User: The target is a Bet v I/major latex protein domain-containing protein from Asteraceae. How does the starting minibinder sit on it?

Target: MVLTGKLIMCLDISSRGDMFHDLFRHRPNDMASIIPDKLHGCDILEGERGAVGSVICWDYTQDGEKKRTKEIIEEVDETNHKIVLNVIEGDLLGDLYKSFKIIFHVEPKGDGQLAIWTLEFEKLHKDVPYPTSFMDYILQVTIDIDAHNNE

Starting binder: MPKTMELKVNFDGKKAKKKKRKKEVKDISGKTPLPIVLKPEDDSGTYLLRLTTPPPDNSPESRIEAFRQILEMAKELEKEVEEEQ

Here is the predicted structure of the unmutated complex.
Amino acid sequence: MVLTGKLIMCLDISSRGDMFHDLFRHRPNDMASIIPDKLHGCDILEGERGAVGSVICWDYTQDGEKKRTKEIIEEVDETNHKIVLNVIEGDLLGDLYKSFKIIFHVEPKGDGQLAIWTLEFEKLHKDVPYPTSFMDYILQVTIDIDAHNNE
Amino acid sequence: MPKTMELKVNFDGKKAKKKKRKKEVKDISGKTPLPIVLKPEDDSGTYLLRLTTPPPDNSPESRIEAFRQILEMAKELEKEVEEEQ
């Protein structure tokens, strides 16, 4: 019985990788101002903003539904503009996933940058779909932020 | 020459099965389907889905719609993999 899986989305972006890393890690409320219809804020529940080991809670709207998800910043690699978020509670897990990690990093590609989003998860049941709907949400967020930064 | 717009899907613990290398997505949203290559990437159970033609333009809407076709193909692939189990 195999309940673990992974989705990896690769997209060209025009923005610098340190810009996305900084928004997600240090300035998520600035990101909320850029895309207020999709993201409403990110509270620190424990620890310091952007620190490995801190606990944060995102308030967001996915497909017209308001959601809250709690995460621990598990790993940061500033060279590759990488952040690893371990989802520990909330609407993303729901009654669907036993574990869920969200990983973002950036690779140089030609004259631009390649944004790489990885979702690693374990489903609670075989009937749980892979999280393509959440990947669609991340897609929209990424494209909208990149578009805003290149106005 | 295609812009990078791809999704890798890993079905952990499954050996990648022989799949047709090219599939065109049916019209899902009333838009013209875009050609997407579907192939096993390796023997680890990872499949690559990659857009082989750029979206009609660089607008956010066109890029989002193009990748949504990849995501729909991934949902179809998941069902196929589950049926083979």
């Amino acid at each position: 019985m195999v309940l673990t899986g992974k989705l990896i989305m690769c997209l060209d972006i025009s923005s610098r990788g340190d810009m996305f890393h900084d928004l997600f890690r240090h300035r998520p409320n600035d990101m909320a101002s850029i895309i207020p219809d999709k993201l409403h804020g990110c509270d620190i529940l424990e620890g310091e903003r952007g620190a490995v080991g801190s606990v944060i809670c995102w308030d967001y709207t996915q497909d017209g539904e308001k959601k809250r998800t709690k995460e621990i910043i598990e790993e940061v690699d500033e060279t590759n503009h990488k952040i690893v978020l371990n989802v520990i509670e909330g609407d993303l897990l729901g009654d669907l996933y036993k574990s869920f990690k969200i990983i973002f990093h950036v690779e140089p590609k030609g004259d631009g940058q390649l944004a790489i989003w990885t979702l690693e998860f374990e489903k609670l049941h075989k009937d749980v779909p892979y999280p393509t709907s959440f990947m669609d949400y991340i897609l929209q967020v990424t494209i909208d932020i990149d578009a805003h930064n290149n106005e | 020459m295609p812009k990078t717009m791809e999704l890798k899907v890993n079905f952990d613990g499954k050996k990648a099965k022989k799949k047709k290398r090219k599939k065109e997505v049916k019209d899902i949203s009333g838009k013209t389907p875009l050609p997407i290559v579907l192939k096993p990437e390796d023997d680890s159970g990872t499949y690559l889905l990659r857009l082989t033609t750029p979206p009609p333009d660089n607008s956010p809407e066109s890029r989002i719609e193009a990748f949504r076709q990849i995501l729909e193909m991934a949902k179809e692939l998941e069902k196929e993999v589950e049926e083979e189990q």

Reply: The binder's first strand pairs with the target strand running from Lys6 to Asp12. Its helix lies along the target helix, from Thr132 to Asp146. All structures and binding outcomes here are computed, not measured.

User: Are Lys3 to Ser, Lys8 to Glu and Asn10 to Glu worth making in the binder? Lys3 grazes target Asp12; the others pair with target Ile8 and Lys6.

Reply: Not for binding; little difference is expected, so the start remains the baseline. Ser3 hydrogen-bonds to target Asp12, and Glu10 forms a salt bridge with target Lys6. Strand pairing survives, probably because it uses backbone atoms.

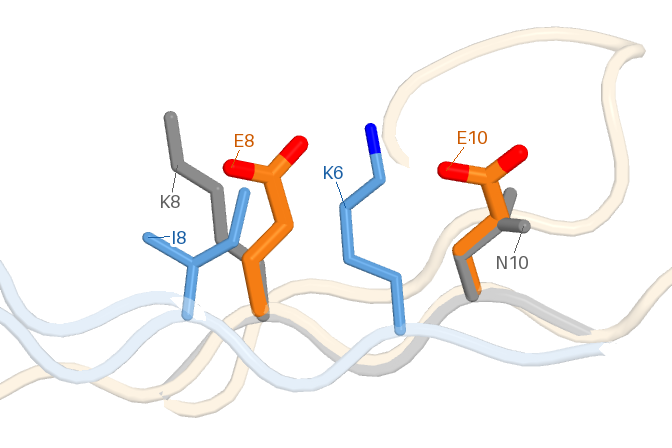
Asn10 to Glu and Lys8 to Glu beside target Lys6 and Ile8, with old side chains gray, new ones orange and target residues blue. These views use one predicted model apiece and draw its polar contacts as dashes; some don't hold up in repeat predictions, and the text doesn't count them.

User: How do Lys3 to Arg, Asp12 to Gly and Leu71 to Phe alter recognition? Binder Asp12 touches target Val2 and Thr4; Leu71 meets target Thr132, Met135 and Asp136.

Reply: Predicted recognition improves, making this the baseline. Gly12 bonds backbone to backbone with target Thr4, and Phe71 additionally reaches target Met9. Extra hydrophobic contact may help, though no change is isolated.

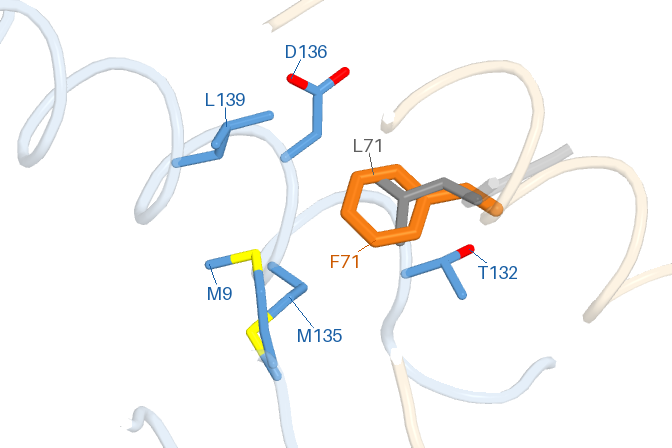
Leu71 to Phe among target Met9, Thr132, Met135 and Asp136.

User: Pro60 to Ile, Arg63 to His and Ile64 to Val: gain, loss or wash? Pro60 and Ile64 touch target Ile143; Arg63 bonds to target Asp12's backbone.

Reply: A predicted loss. Ile60 keeps its contact, but His63 has no steady partner and Val64 only brushes the target, suggesting both are too short.

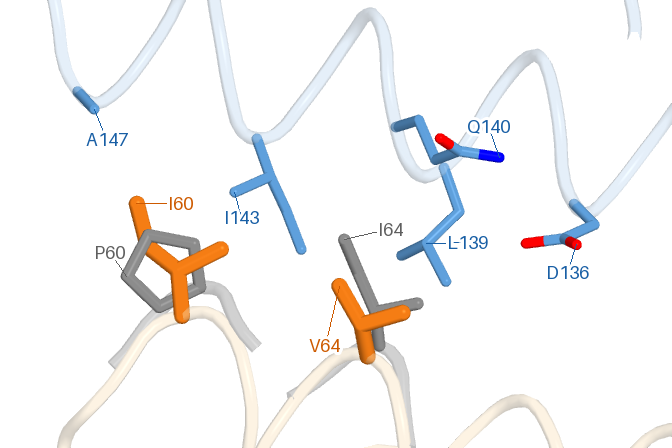
Ile64 to Val and Pro60 to Ile near target Leu139 and Ile143.

User: With Glu6 to Lys, Asn10 to Glu and Ser44 to Asp, is the complex more or less stable? Glu6 pairs with target Cys10, Asn10 bonds to target Lys6 and Tyr130, and Ser44 has no steady contact.

Reply: Less stable, as modelled. Glu10 gains a salt bridge to target Lys6 but loses the Tyr130 bond, which may contribute.

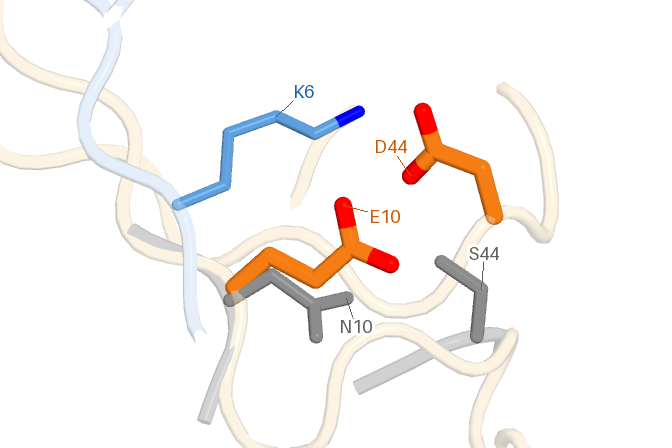
Asn10 to Glu and Ser44 to Asp, with target Lys6.

User: Are Thr4 to Glu, Lys8 to Leu and Arg63 to Glu good or bad news? Binder Thr4 contacts target Cys10, Asp12, Lys109 and Leu114; the others bond to target Ile8 and Asp12.

Reply: Bad news: predicted binding suffers greatly, with no reliable placement. Two new acids near target Asp12 may be repelled.

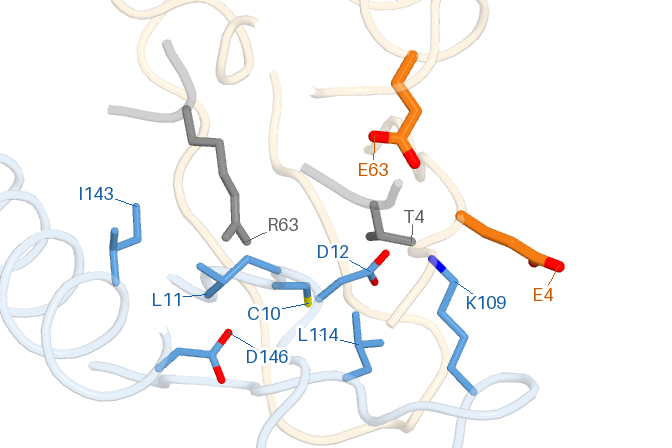
Thr4 to Glu and Arg63 to Glu, overlaid on the baseline pose near target Asp12, Lys109 and Asp146.

User: Do Arg3 to Pro, Gly12 to Asn and Phe71 to Leu help or hurt? Arg3 skims target Asp12 and Lys109, Gly12 bonds to target Thr4, and Phe71 spans target Met9 and the helix.

Reply: Neither, by prediction, so the baseline stays. Leu71 loses target Met9, while Asn12 contacts target Val2 and Thr4. Phenylalanine appears dispensable in this combination.

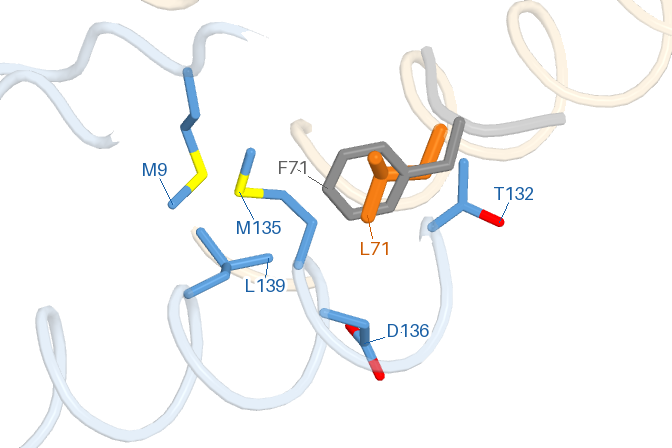
Phe71 to Leu near target Met9 and Met135.

User: Are Pro2 to Tyr, Phe71 to His and Glu78 to Asp worth it? Pro2 bonds to target Lys109, Phe71 touches two target methionines, and Glu78 holds target Lys123 and Tyr130.

Reply: Probably not; binding is predicted to fall sharply, leaving no trustworthy pose. Histidine may be too polar for the methionines, and aspartate too short.

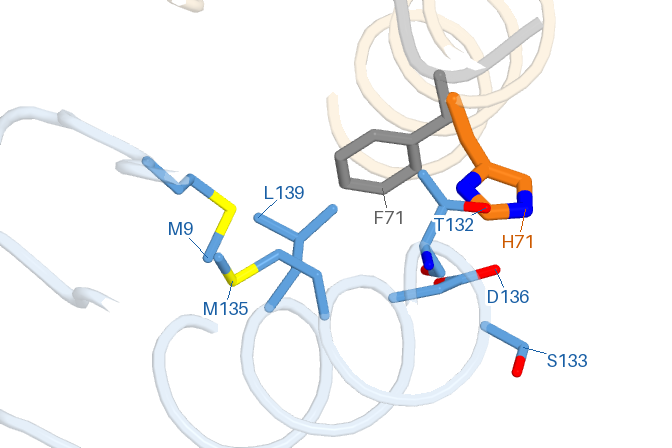
Phe71 to His, overlaid on the baseline pose near target Met9 and Met135.

User: How do Arg3 to Ala, Glu6 to Gln and Ile64 to Ala affect recognition? Arg3 is peripheral, Glu6 pairs with target Cys10, and Ile64 rests on target Leu139 and Ile143.

Reply: Predicted recognition is essentially unchanged. Gln6 keeps the pairing, while Ala64 makes only light contact. Bulk at 64 seems optional, which points toward Arg63 in the third round's loss.

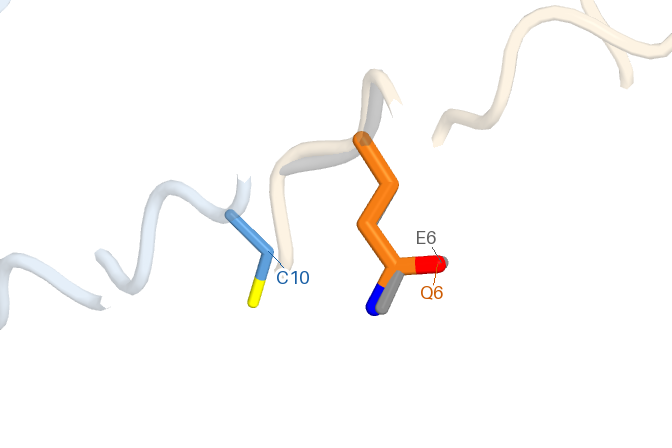
Glu6 to Gln beside target Cys10.

User: Quick check on Arg63 to His, Glu78 to Asp and Gln85 to Ser: gain, loss or wash? Arg63 holds target Asp12, Glu78 holds target Lys123 and Tyr130, and Gln85 has no steady partner.

Reply: A large predicted loss. The binder shifts, His63 rests on target Ile143, and Asp78 disengages. Shorter side chains plausibly loosen both ends of the helix.

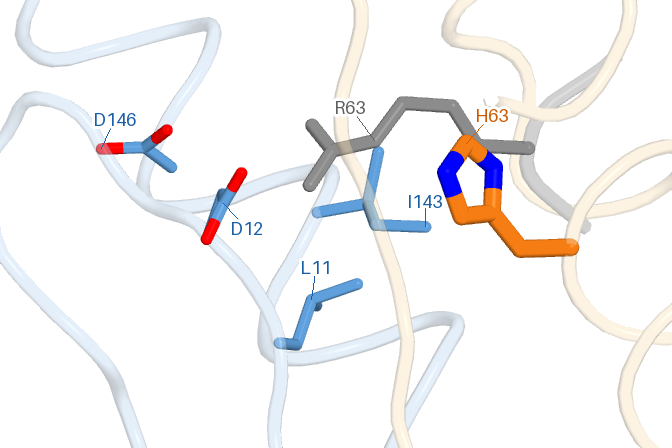
Arg63 to His near target Asp12, Ile143 and Asp146.

User: Would Pro2 to Ala, Val9 to Trp and Phe71 to Ser make the complex more or less stable? Pro2 bonds to target Lys109, Val9 touches target Leu7 and Tyr130, and Phe71 covers the target methionines.

Reply: Far less stable in the prediction, and repositioned. Trp9 keeps its partners, Ala2 loses its bond, and Ser71 holds only target Thr132. Serine probably cannot cover this hydrophobic patch.

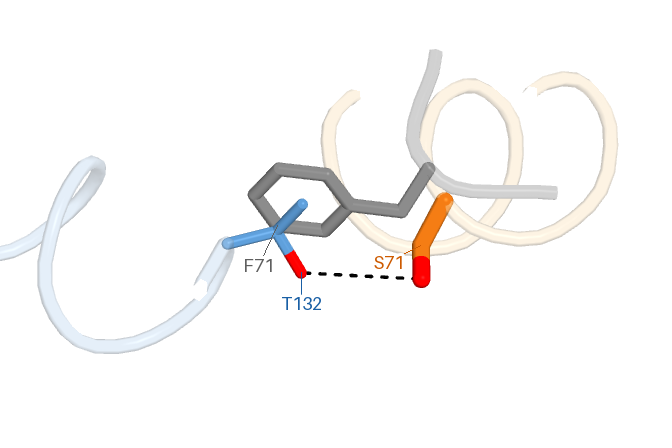
Phe71 to Ser beside target Thr132, with the baseline superimposed on the variant.

User: Good or bad news: Arg3 to Pro, Gly12 to Asn and Leu49 to Met? Arg3 grazes target Asp12, Gly12 bonds to target Thr4, and Leu49 lacks steady target contact.

Reply: Neutral news for predicted binding. Asn12 contacts target Val2 and Thr4, while Pro3 and Met49 hardly engage, suggesting tolerant positions.

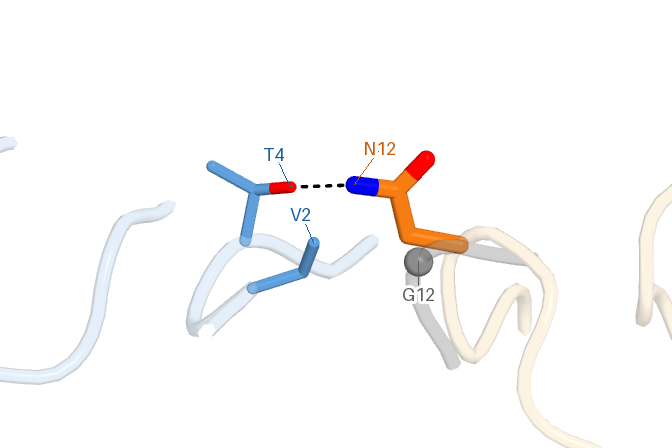
Gly12 to Asn beside target Val2 and Thr4.

User: Do Asn10 to Asp, Lys18 to Ile and Lys75 to Arg help or hurt? Asn10 bonds to target Lys6 and Tyr130, Lys18 has no steady partner, and Lys75 brushes target Thr132.

Reply: They help predicted binding, and this becomes the baseline. Asp10 keeps both bonds and leans against target Lys6, Arg75 hydrogen-bonds to target Thr132, and Ile18 stays unengaged. Opposite charges and the added bond may contribute, but the credit cannot be divided.

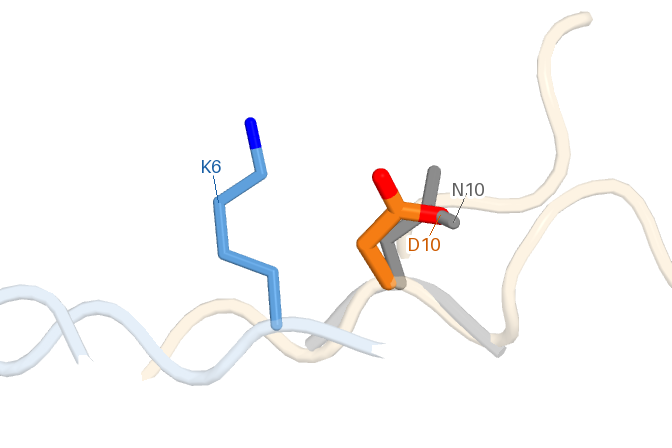
Asn10 to Asp beside target Lys6.

User: Are Val9 to Gln, Phe11 to Trp and Pro60 to Ser worth trying? Val9 and Phe11 lie against target Tyr130, and Pro60 against target Ile143.

Reply: Probably not; a steep fall in binding is predicted. The binder moves, Gln9 and Trp11 lose contact, and Ser60 only skims the target. Disrupted hydrophobic packing around target Tyr130 is a plausible cause.

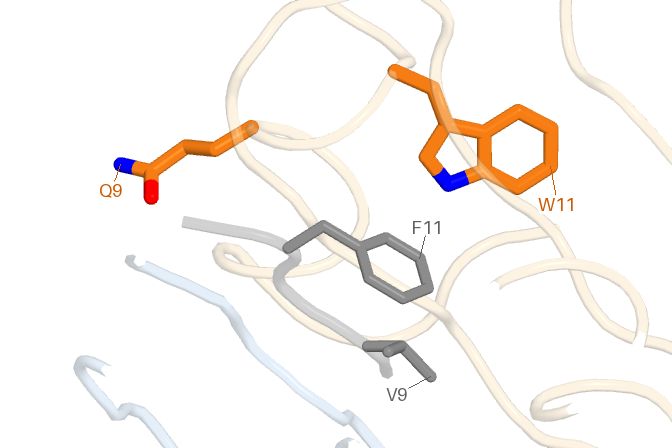
Val9 to Gln and Phe11 to Trp, with the baseline superimposed on the variant.

User: What do Val9 to Glu, Arg63 to Gln and Phe67 to Leu do to recognition? Val9 touches target Leu7 and Tyr130, Arg63 target Asp12 and Ile143, and Phe67 target Met9 and Leu139.

Reply: Predicted recognition worsens greatly. There is no dependable pose to inspect, but burying a charge at 9 could be costly.

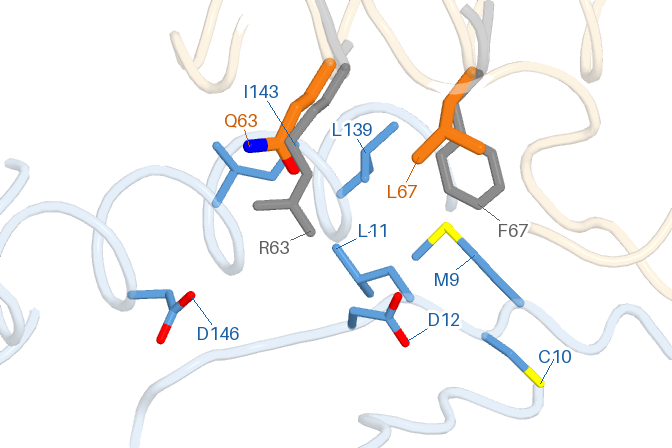
Phe67 to Leu and Arg63 to Gln near target Met9, Asp12 and Leu139.

User: Gly12 to Ile, Phe71 to Tyr and Arg75 to Pro: gain, loss or wash? Gly12 now only grazes the target, Phe71 also reaches target Leu139, and Arg75 bonds to target Thr132.

Reply: A large predicted loss, without a convincing placement. Proline may break the helix, and tyrosine may bury an unpaired hydroxyl.

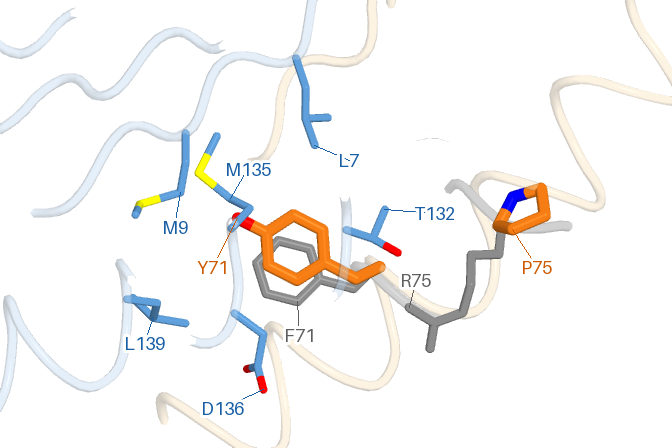
Phe71 to Tyr and Arg75 to Pro near target Met9, Thr132 and Met135.

User: Is the complex more or less stable with Val9 to Gln, Ile64 to Met and Glu78 to Val? Val9 and Glu78 both contact target Tyr130; Ile64 meets target Leu139, Gln140 and Ile143.

Reply: Much less stable, as computed, with the binder displaced. Met64 keeps its partners, but Gln9 disengages and Val78 cannot hydrogen-bond to target Tyr130's backbone. Polarity at 9 is again a suspect.

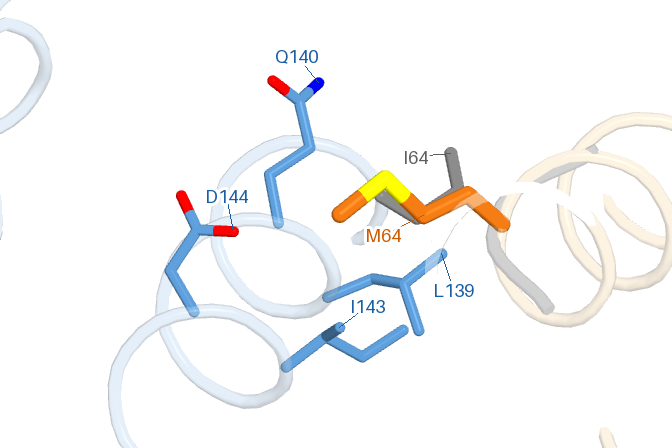
Ile64 to Met beside target Leu139, Gln140 and Ile143.

User: Are Glu6 to Met, Gly12 to Asn and Arg75 to Lys good or bad news? Glu6 pairs with target Cys10, Gly12 grazes target Thr4, and Arg75 bonds to target Thr132.

Reply: Neutral news; expected binding holds. Met6 keeps the pairing, Asn12 bonds to target Thr4, and Lys75 loses the hydrogen bond. That bond may be minor, or its loss offset.

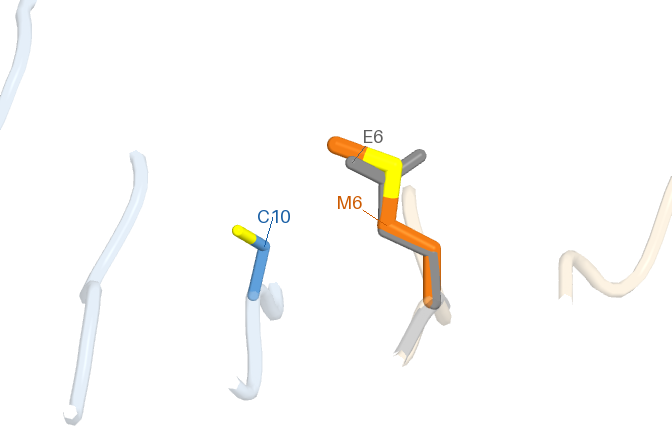
Glu6 to Met beside target Cys10.

User: Which design comes out best, and what does this target want?

Reply: The twelfth round's design, predicted to bind far better than the start. It carries Arg3, Asp10, Gly12, Ile18, Phe71 and Arg75.

Final binder: MPRTMELKVDFGGKKAKIKKRKKEVKDISGKTPLPIVLKPEDDSGTYLLRLTTPPPDNSPESRIEAFRQIFEMARELEKEVEEEQ

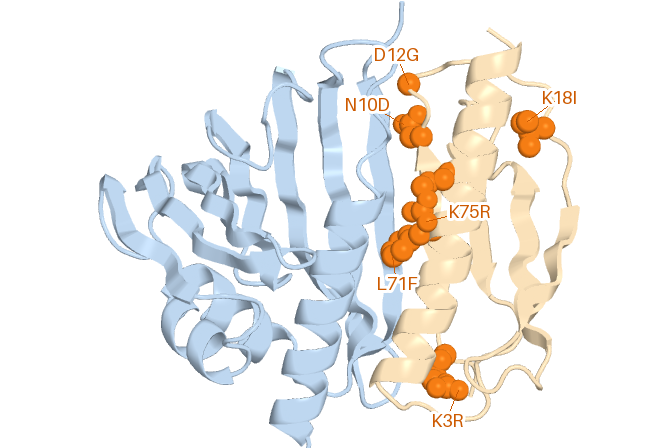
The final complex, with the target pale blue, the binder pale orange and side chains that differ from the start as orange spheres.

The predictions favor a binder strand paired through positions 6, 8 and 10, with Thr4 near target Lys109 and hydrophobic Val9 and Phe11 against target Tyr130. On the helix, they favor Phe67 and a nonpolar Phe or Leu at 71 over target Met9, Met135 and Leu139. Long polar side chains flank these: Arg63 and Glu78 reach the target backbone, while Arg75's bond seems optional. Binder positions 3, 6, 12 and 64 accept some variety.

They disfavor polar residues at 9 or 71, acids at 4 and 63, shorter side chains at 63 or 78, and proline at 75. Each preference is inferred from changes made in groups.